Scientist: The target is NADH:ubiquinone oxidoreductase from Thiomicrospira: MKQHLTPTAEQRLFPNFNQTPGEQAWYFVSDQVMGGVSHGEVHTYAEQGQIQTCLQGQVSLENNGGFIQMQWVLDRGVDLSQFNGFYVDWRGQTPALALHLKTDQLMRPWQSYRYETQVSAQWQRQYIAFTDFAPYRTDAPLDLAHVRRLAVIALGEAGPVQVCVREMGLYRS

The starting nanobody is: QVQLVESGGGLVQAGGSLRLSCAASGFTVEDHIMYWYRQAPGKEREWVAAIGAGSGTTEYADSVKGRFTISRDNAKNTVYLQMNSLKPEDTAVYYCYVELNGHYWGQGTQVTVSA

Co-folded model of the target and the binder:
Amino acid sequence: MKQHLTPTAEQRLFPNFNQTPGEQAWYFVSDQVMGGVSHGEVHTYAEQGQIQTCLQGQVSLENNGGFIQMQWVLDRGVDLSQFNGFYVDWRGQTPALALHLKTDQLMRPWQSYRYETQVSAQWQRQYIAFTDFAPYRTDAPLDLAHVRRLAVIALGEAGPVQVCVREMGLYRS
Amino acid sequence: QVQLVESGGGLVQAGGSLRLSCAASGFTVEDHIMYWYRQAPGKEREWVAAIGAGSGTTEYADSVKGRFTISRDNAKNTVYLQMNSLKPEDTAVYYCYVELNGHYWGQGTQVTVSA
């Protein structure tokens, strides 16, 4: 039922055609920052005139780990309150998938706002409202003027991961 | 070039004090959450303290609250960790950390607290 949205406007964030494919702002992060042993990588490449970025790797739950992700860093001047949510045109295979948001107001590294979802082998565009993100280990309401990071994350289930994004941005209903 | 350089570590007796510095270059510390982490031998790296962008709201791990103070000098682009009432359990390598378009860690500074 949530696929009844008909956006009146979209603002693309990825790909950014003013940058070369290797300069797109997707960055790999794993649980190695906290002692985990998951591994992977992020690759941005062009194919038949289409840019895509893929998160690929293996999630392990050993050493209190359990994730790999790719992050998009939002400019400080971006105020998301003019929009209703993100759209993501993506596909892949992964045992678990979520979007995480972080604001510059979340002071503890484990805090975020989270939306759990899934993808299929087929390219599909999902529209994900900001109001569908749930706080994780924070009582602070999501402040759309202070969002700094969006993560595409495979979290909590061990196994192989491939998730590819060919377009991502903001929408207004 | 993003770079974080910690200094100020050393050997100190229990009950003593040290101030660590993290000199940053390649970005403006006021615009980001800045963190201190530490890692004791044989243990996982653990979060110690954070200072927020702008207003500089601070947060601390329970094990150091009331004894450690994180602060920032925007003119020097430097973050500090004032450590008071040090305990042998505070012995660790202390790291400055920021998450920008990637993970950036300093090389660390050793703090050793003797009984």

All structures and outcomes here are computational predictions, and none has been measured.

The first trial is T57R, in the binder's CDR2, numbering sequentially along each chain. What does it do?

Colleague: Thr57 has no contacts to describe, because the starting design cannot be placed reliably on the target. The substitution is predicted to stabilize the complex, and it is carried forward. Arg57 only brushes target Gln105 and Met107. Its longer reach may help settle the binder against that loop, though such light contact is a thin explanation.

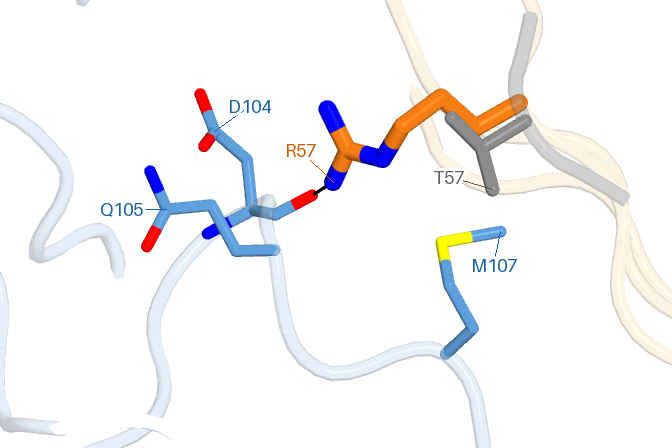
T57R near target Asp104, Gln105 and Met107, with the old side chain gray, the new one orange and target residues blue. Each close-up shows one of several predicted models, with close polar atoms joined by dashes; a bond that most other predictions lack is treated as absent in the text.

Scientist: In CDR3, Asn101 rests against target Tyr27. What happens with N101M?

Colleague: The modelled interaction is about as strong as in the best design so far, so Asn101 stays. Methionine keeps the Tyr27 contact and also reaches target Val73, but that extra hydrophobic contact brings no clear benefit.

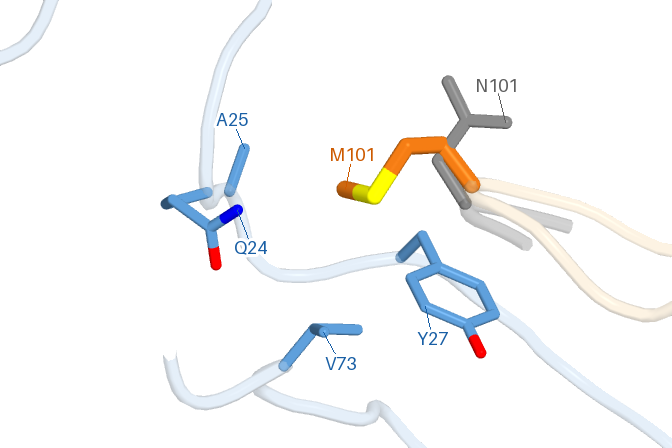
N101M with target Gln24, Ala25, Tyr27 and Val73.

Scientist: And H32W in CDR1, where the histidine just grazes target Arg76?

Colleague: Predicted stability is essentially unchanged, and the substitution is left out. Trp32 lies against target Val73 and Arg148. There seems to be room for a large ring, without much reward for supplying one.

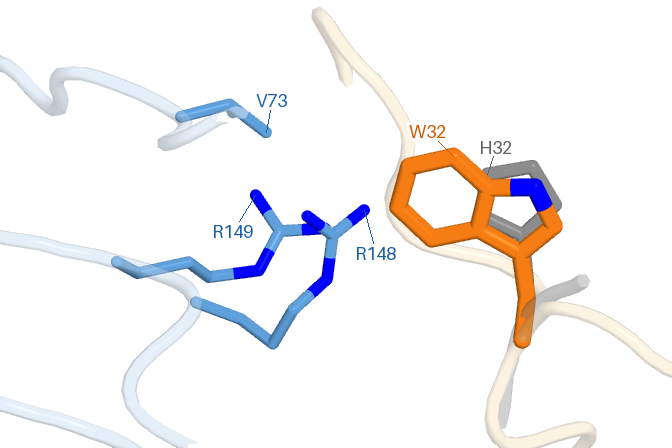
H32W with target Val73, Arg148 and Arg149.

Scientist: Ala50 in CDR2 makes light contact with target Met107. How does A50Y fare?

Colleague: It is predicted to destabilize the complex greatly, so alanine remains. The variant has no dependable docked position. A tyrosine may be too bulky to fit beside the target loop carrying Met107.

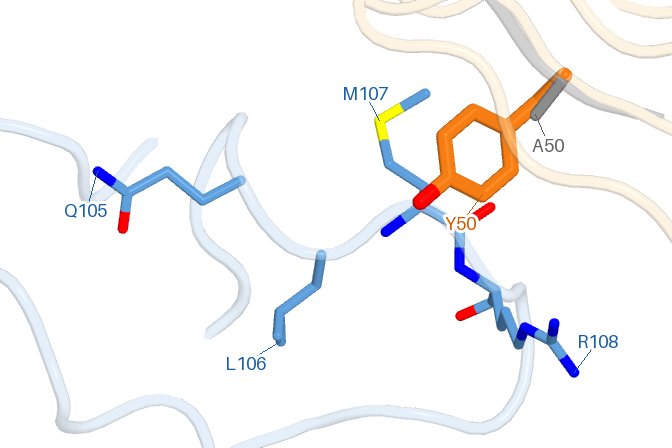
A50Y laid onto the earlier design's pose, with target Gln105, Leu106, Met107 and Arg108.

Scientist: The next trial pairs G54Y in CDR2 with E99Q in CDR3. What do those positions touch, and what follows?

Colleague: Gly54 has no consistent partner. Glu99 hydrogen-bonds to target Gln71, and it both leans on target Arg149 and makes a backbone hydrogen bond with it. With the pair, the modelled interaction gets much weaker, and neither is kept. The binder can no longer be placed with confidence. Losing a negative charge near Arg149 could be responsible, but this trial cannot separate the substitutions.

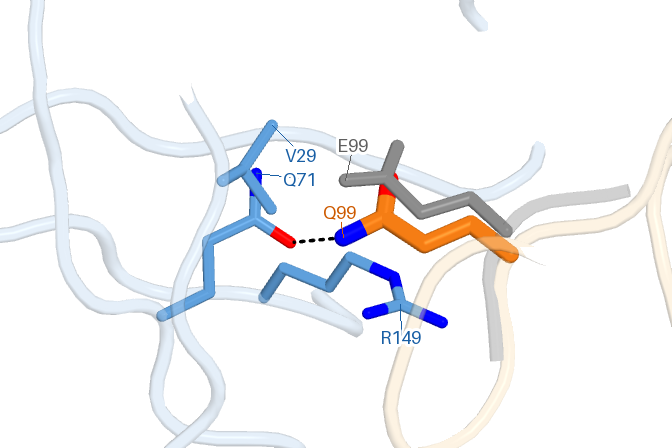
E99Q with target Val29, Gln71 and Arg149.

Scientist: What about D31E in CDR1? Asp31 sits against target Arg76.

Colleague: The complex is predicted to be about equally stable, so Asp31 stays. Glu31 still contacts Arg76 and adds a backbone hydrogen bond with it. Both residues put the same charge near that arginine, which may be why the swap matters little.

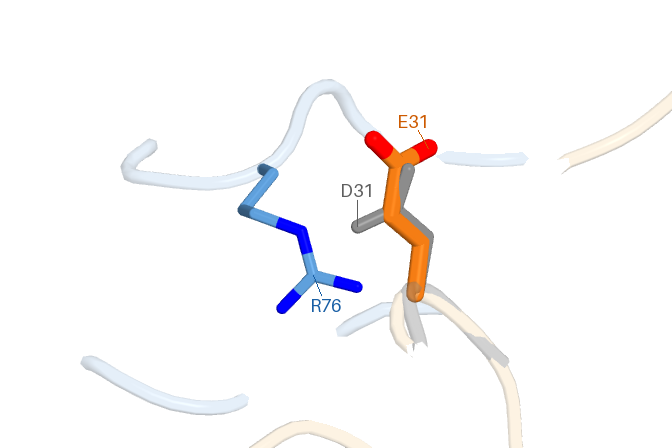
D31E with target Arg76.

Scientist: Back to the binder's Glu99, with its bonds to target Gln71 and Arg149. What does E99H do alone?

Colleague: The modelled interaction becomes far weaker, and glutamate is retained. No reliable binding arrangement emerges. A rigid, mostly neutral ring probably cannot reproduce the reach and hydrogen bonding of glutamate here.

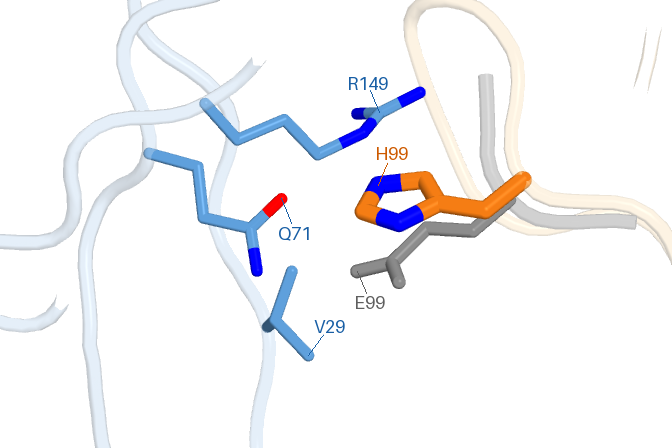
E99H with target Val29, Gln71 and Arg149.

Scientist: Now N101M comes with H103Y, both in CDR3. Asn101 contacts target Tyr27, and His103 contacts target Val33.

Colleague: Together they leave predicted stability about where it is, and neither is adopted. Met101 meets target Ala25 and Val73, while Tyr103 only skims target Tyr27 and Phe28. Binder Tyr97 gains contact with target Val33, but binder Glu99 stops leaning on target Arg149. The gains and losses may cancel.

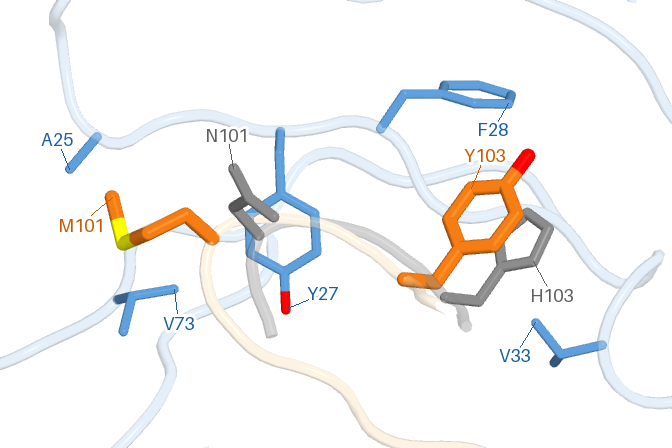
H103Y and N101M with target Ala25, Tyr27, Phe28, Val33 and Val73.

Scientist: Another CDR3 pair is L100G with H103M. Leu100 has a backbone hydrogen bond with target Arg149, and His103 still lies on target Val33. What is the result?

Colleague: This pair is predicted to stabilize the complex, and both join T57R in the best design so far. Met103 spreads across target Phe28, Val29 and Val33, while Gly100 lightly touches target Tyr27, Val73 and Arg149. Binder Glu44 and Tyr97 pick up target Asn63 and Val33 respectively, although binder Glu99 loses its hydrogen bond to Gln71 and its packing against Arg149.

Flexible methionine plausibly suits that hydrophobic patch, and glycine may let the loop adjust, but neither can be credited alone.

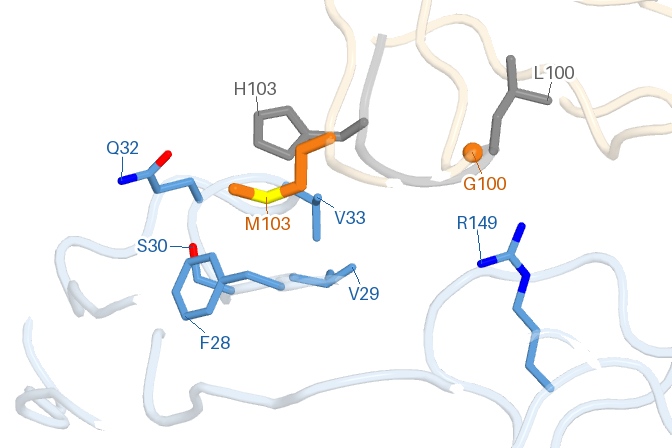
H103M and L100G with target Phe28, Val29, Val33 and Arg149.

Scientist: With binder Met103 on target Phe28, Val29 and Val33, what does M103T do?

Colleague: The modelled interaction gets weaker, so methionine stays. Thr103 touches target Tyr27 and Val29 but gives up Phe28 and Val33. Binder Gly100 gains a backbone hydrogen bond with Tyr27, while binder Asn101 loses its contact with that residue. Threonine is probably too short and polar to cover the patch.

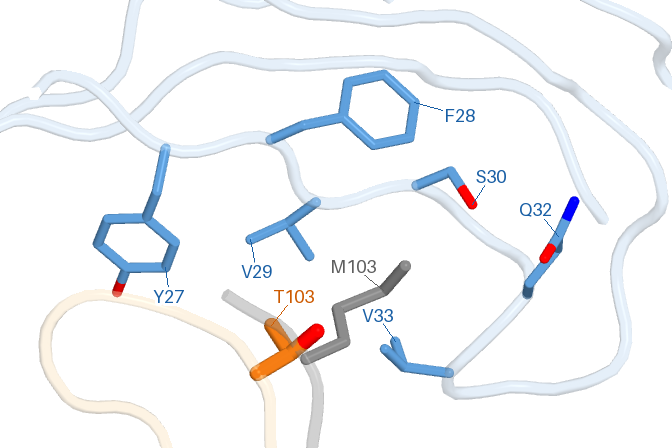
M103T with target Tyr27, Phe28, Val29 and Val33.

Scientist: In the best design so far, Asn101 still rests on target Tyr27. How about N101Y?

Colleague: It strengthens the modelled interaction and is carried forward. Tyr101 lies against the same Tyr27, and binder Glu99 regains its hydrogen bond to target Gln71. Contact between the aromatic rings may steady CDR3 in a way methionine does not, although the methionine trials involve an earlier version of the loop.

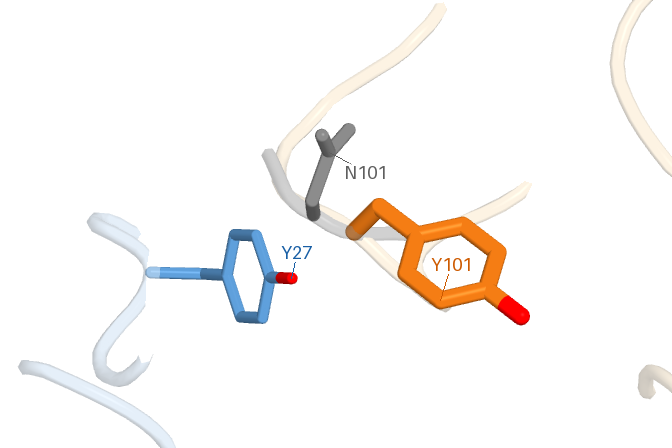
N101Y with target Tyr27.

Scientist: Ile33 in CDR1 is at the edge of contact with target Leu106 and Met107. What comes of I33Y?

Colleague: A large destabilization is predicted, and Ile33 remains. Yet Tyr33 hydrogen-bonds to the backbone of target Asp104 and presses against Asp104, Met107 and Arg149. Target Arg149 also gains a hydrogen bond from binder Tyr35 and a salt bridge with binder Glu99. Binder Met103 reaches target Ser30, while binder Glu44 leaves target Asn63. These contacts, mostly gains, do not explain the result.

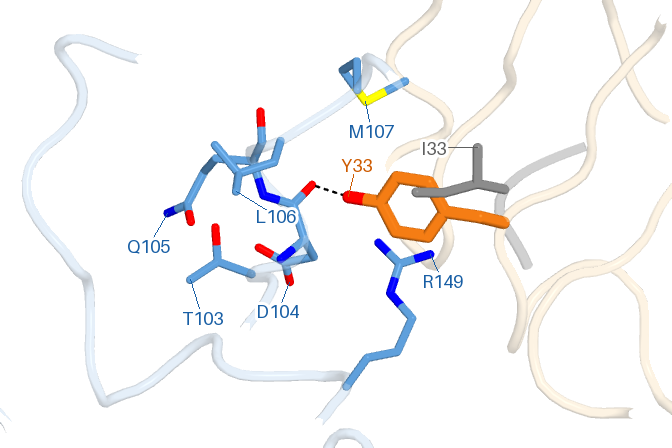
I33Y with target Asp104, Leu106, Met107 and Arg149.

Scientist: G54Y and E99Q now appear together on the updated binder. Gly54 has no regular partner, while Glu99 touches target Val29 and has its hydrogen bonds with Gln71 and Arg149. What happens this time?

Colleague: Predicted stability holds about level, and the pair is not adopted. Tyr54 rests on target Arg76, and Gln99 preserves all of glutamate's contacts. The charge at position 99 therefore seems dispensable in this setting. Perhaps the remodelled CDR3 provides enough support to tolerate a pair that the earlier binder cannot.

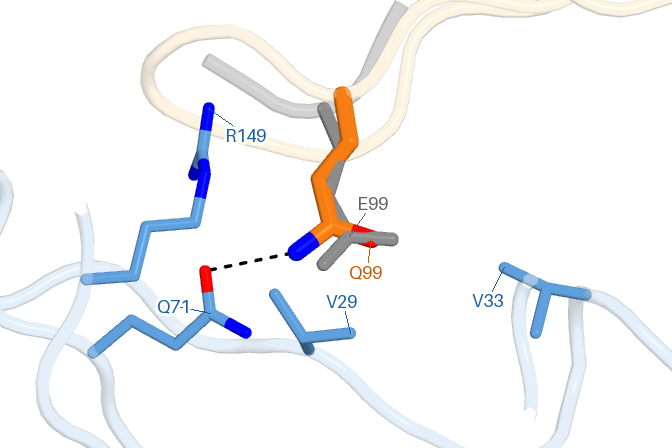
E99Q with target Val29, Val33, Gln71 and Arg149.

Scientist: What if G54Y comes with its CDR2 neighbor A53S? Ala53 grazes target Arg76, and Gly54 touches nothing consistently.

Colleague: There is no appreciable change in the modelled interaction, so both are set aside. Ser53 brushes target Asp104, and Tyr54 lies against Arg76 and hydrogen-bonds to it. Binder Ile33 and Ala50 close in on target Met107, while binder Glu44 loses target Asn63. The binder may be trading contact in one area for contact in another.

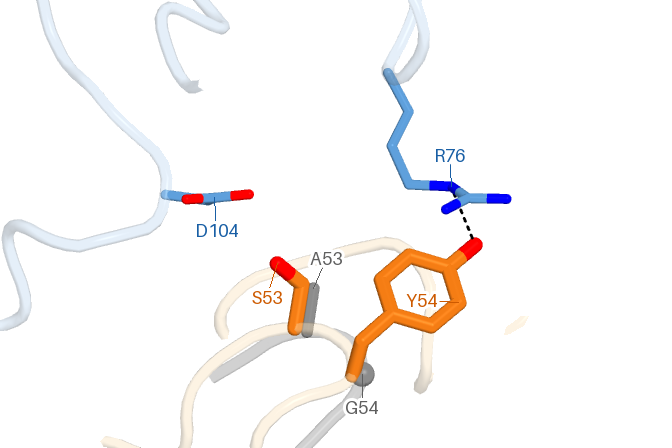
G54Y and A53S with target Arg76 and Asp104.

Scientist: And G54Y by itself, replacing that same unengaged glycine?

Colleague: The complex is predicted to be neither more nor less stable to any clear degree, and Gly54 stays. Tyr54 again meets target Arg76, and binder Glu44 again parts from target Asn63. Reaching Arg76 appears to offer little net gain.

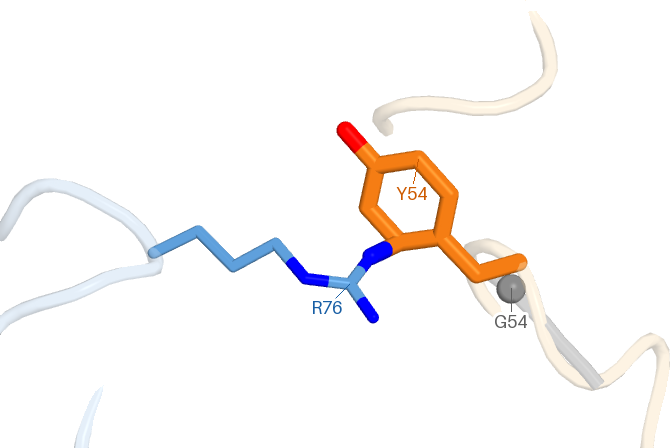
G54Y with target Arg76.

Scientist: Consider Y35K in CDR1 with G52D in CDR2. Tyr35 sits on target Pro109, and Gly52 is just within reach of target Met107.

Colleague: The modelled interaction weakens sharply, and both are dropped. Lys35 only skims Met107 and Pro109, while Asp52 and binder Ile33 contact Met107. Binder Glu99 gains a salt bridge with target Arg149, and binder Met103 touches target Ser30. However, binder Tyr97, Glu99 and Tyr101 lose their respective links to target Val33, Gln71 and Tyr27.

Taking a ring off the proline and burying charges beside nonpolar residues could each be costly, and the trial does not distinguish them.

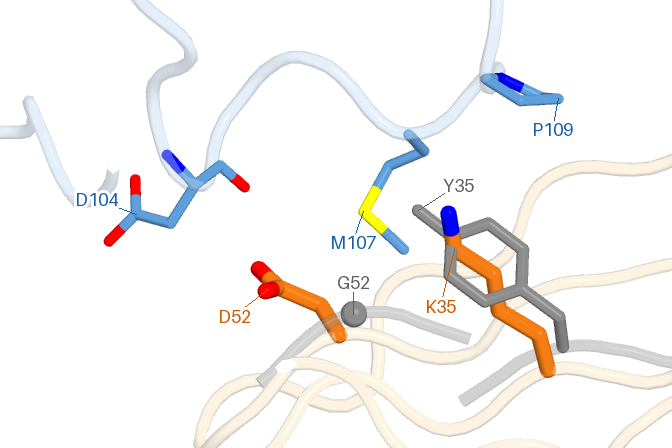
Y35K and G52D with target Asp104, Met107 and Pro109.

Scientist: What about E99Q with M103V? Glu99 engages target Val29, Gln71 and Arg149, and Met103 covers target Phe28, Val29 and Val33.

Colleague: The pair is predicted to destabilize the complex severely and is not kept. Gln99 retains the hydrogen bonds but leans on Arg149 instead of Val29. Val103 reaches only Val29, and binder Ile33 gains contact with target Met107. Reduced coverage of the hydrophobic patch is the likelier cause, given the M103T result and the tolerance of E99Q alongside G54Y on this binder. Still, M103V is not isolated.

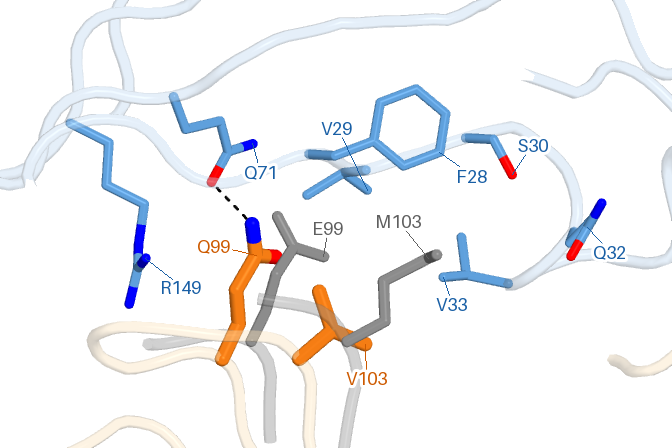
E99Q and M103V with target Phe28, Val29, Val33, Gln71 and Arg149.

Scientist: Which design is best overall?

Colleague: The one carrying T57R, L100G, N101Y and H103M. Its modelled interaction is far stronger than that of the starting design, though confidence in the predicted interface is only moderate. Its sequence is: QVQLVESGGGLVQAGGSLRLSCAASGFTVEDHIMYWYRQAPGKEREWVAAIGAGSGRTEYADSVKGRFTISRDNAKNTVYLQMNSLKPEDTAVYYCYVEGYGMYWGQGTQVTVSA

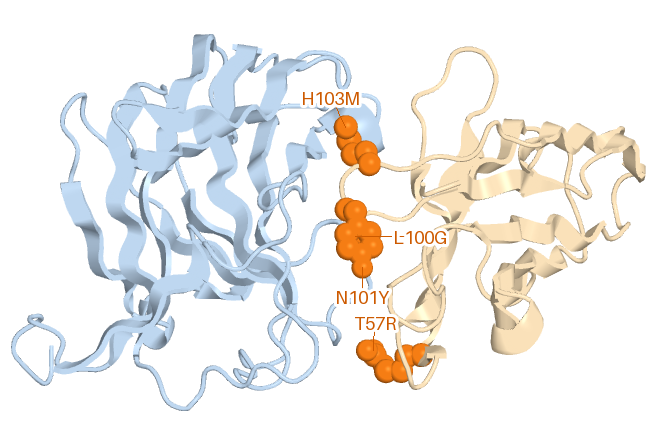
The whole final complex, with the target pale blue, the binder pale orange and side chains that differ from the start as orange spheres.

Scientist: So what does this target want from a binder?

Colleague: The predictions favor a CDR3 that covers the target's hydrophobic surface. That means a long, flexible, nonpolar side chain at binder position 103 across target Phe28, Val29 and Val33, here accompanied by glycine at 100, and an aromatic ring at 101 against target Tyr27. Binder Tyr97 and Trp105 also cover Val33. Position 99 suits a side chain that can hydrogen-bond to target Gln71, with glutamate the safer choice and glutamine tolerated only in some settings.

The target loop from Gln105 to Trp110 provides another foothold. Binder Arg57 hydrogen-bonds to the backbone of Gln105, and binder Glu59 touches Met107 and forms a salt bridge with Arg108. Binder Tyr35 rests on Pro109, and framework Trp47 spans Arg108, Pro109 and Trp110.

The predictions argue against tyrosine at binder positions 33 and 50, histidine at 99, short branched residues at 103, and Lys35 combined with Asp52. Extra contacts from positions 31, 32 and 54 bring no clear predicted gain.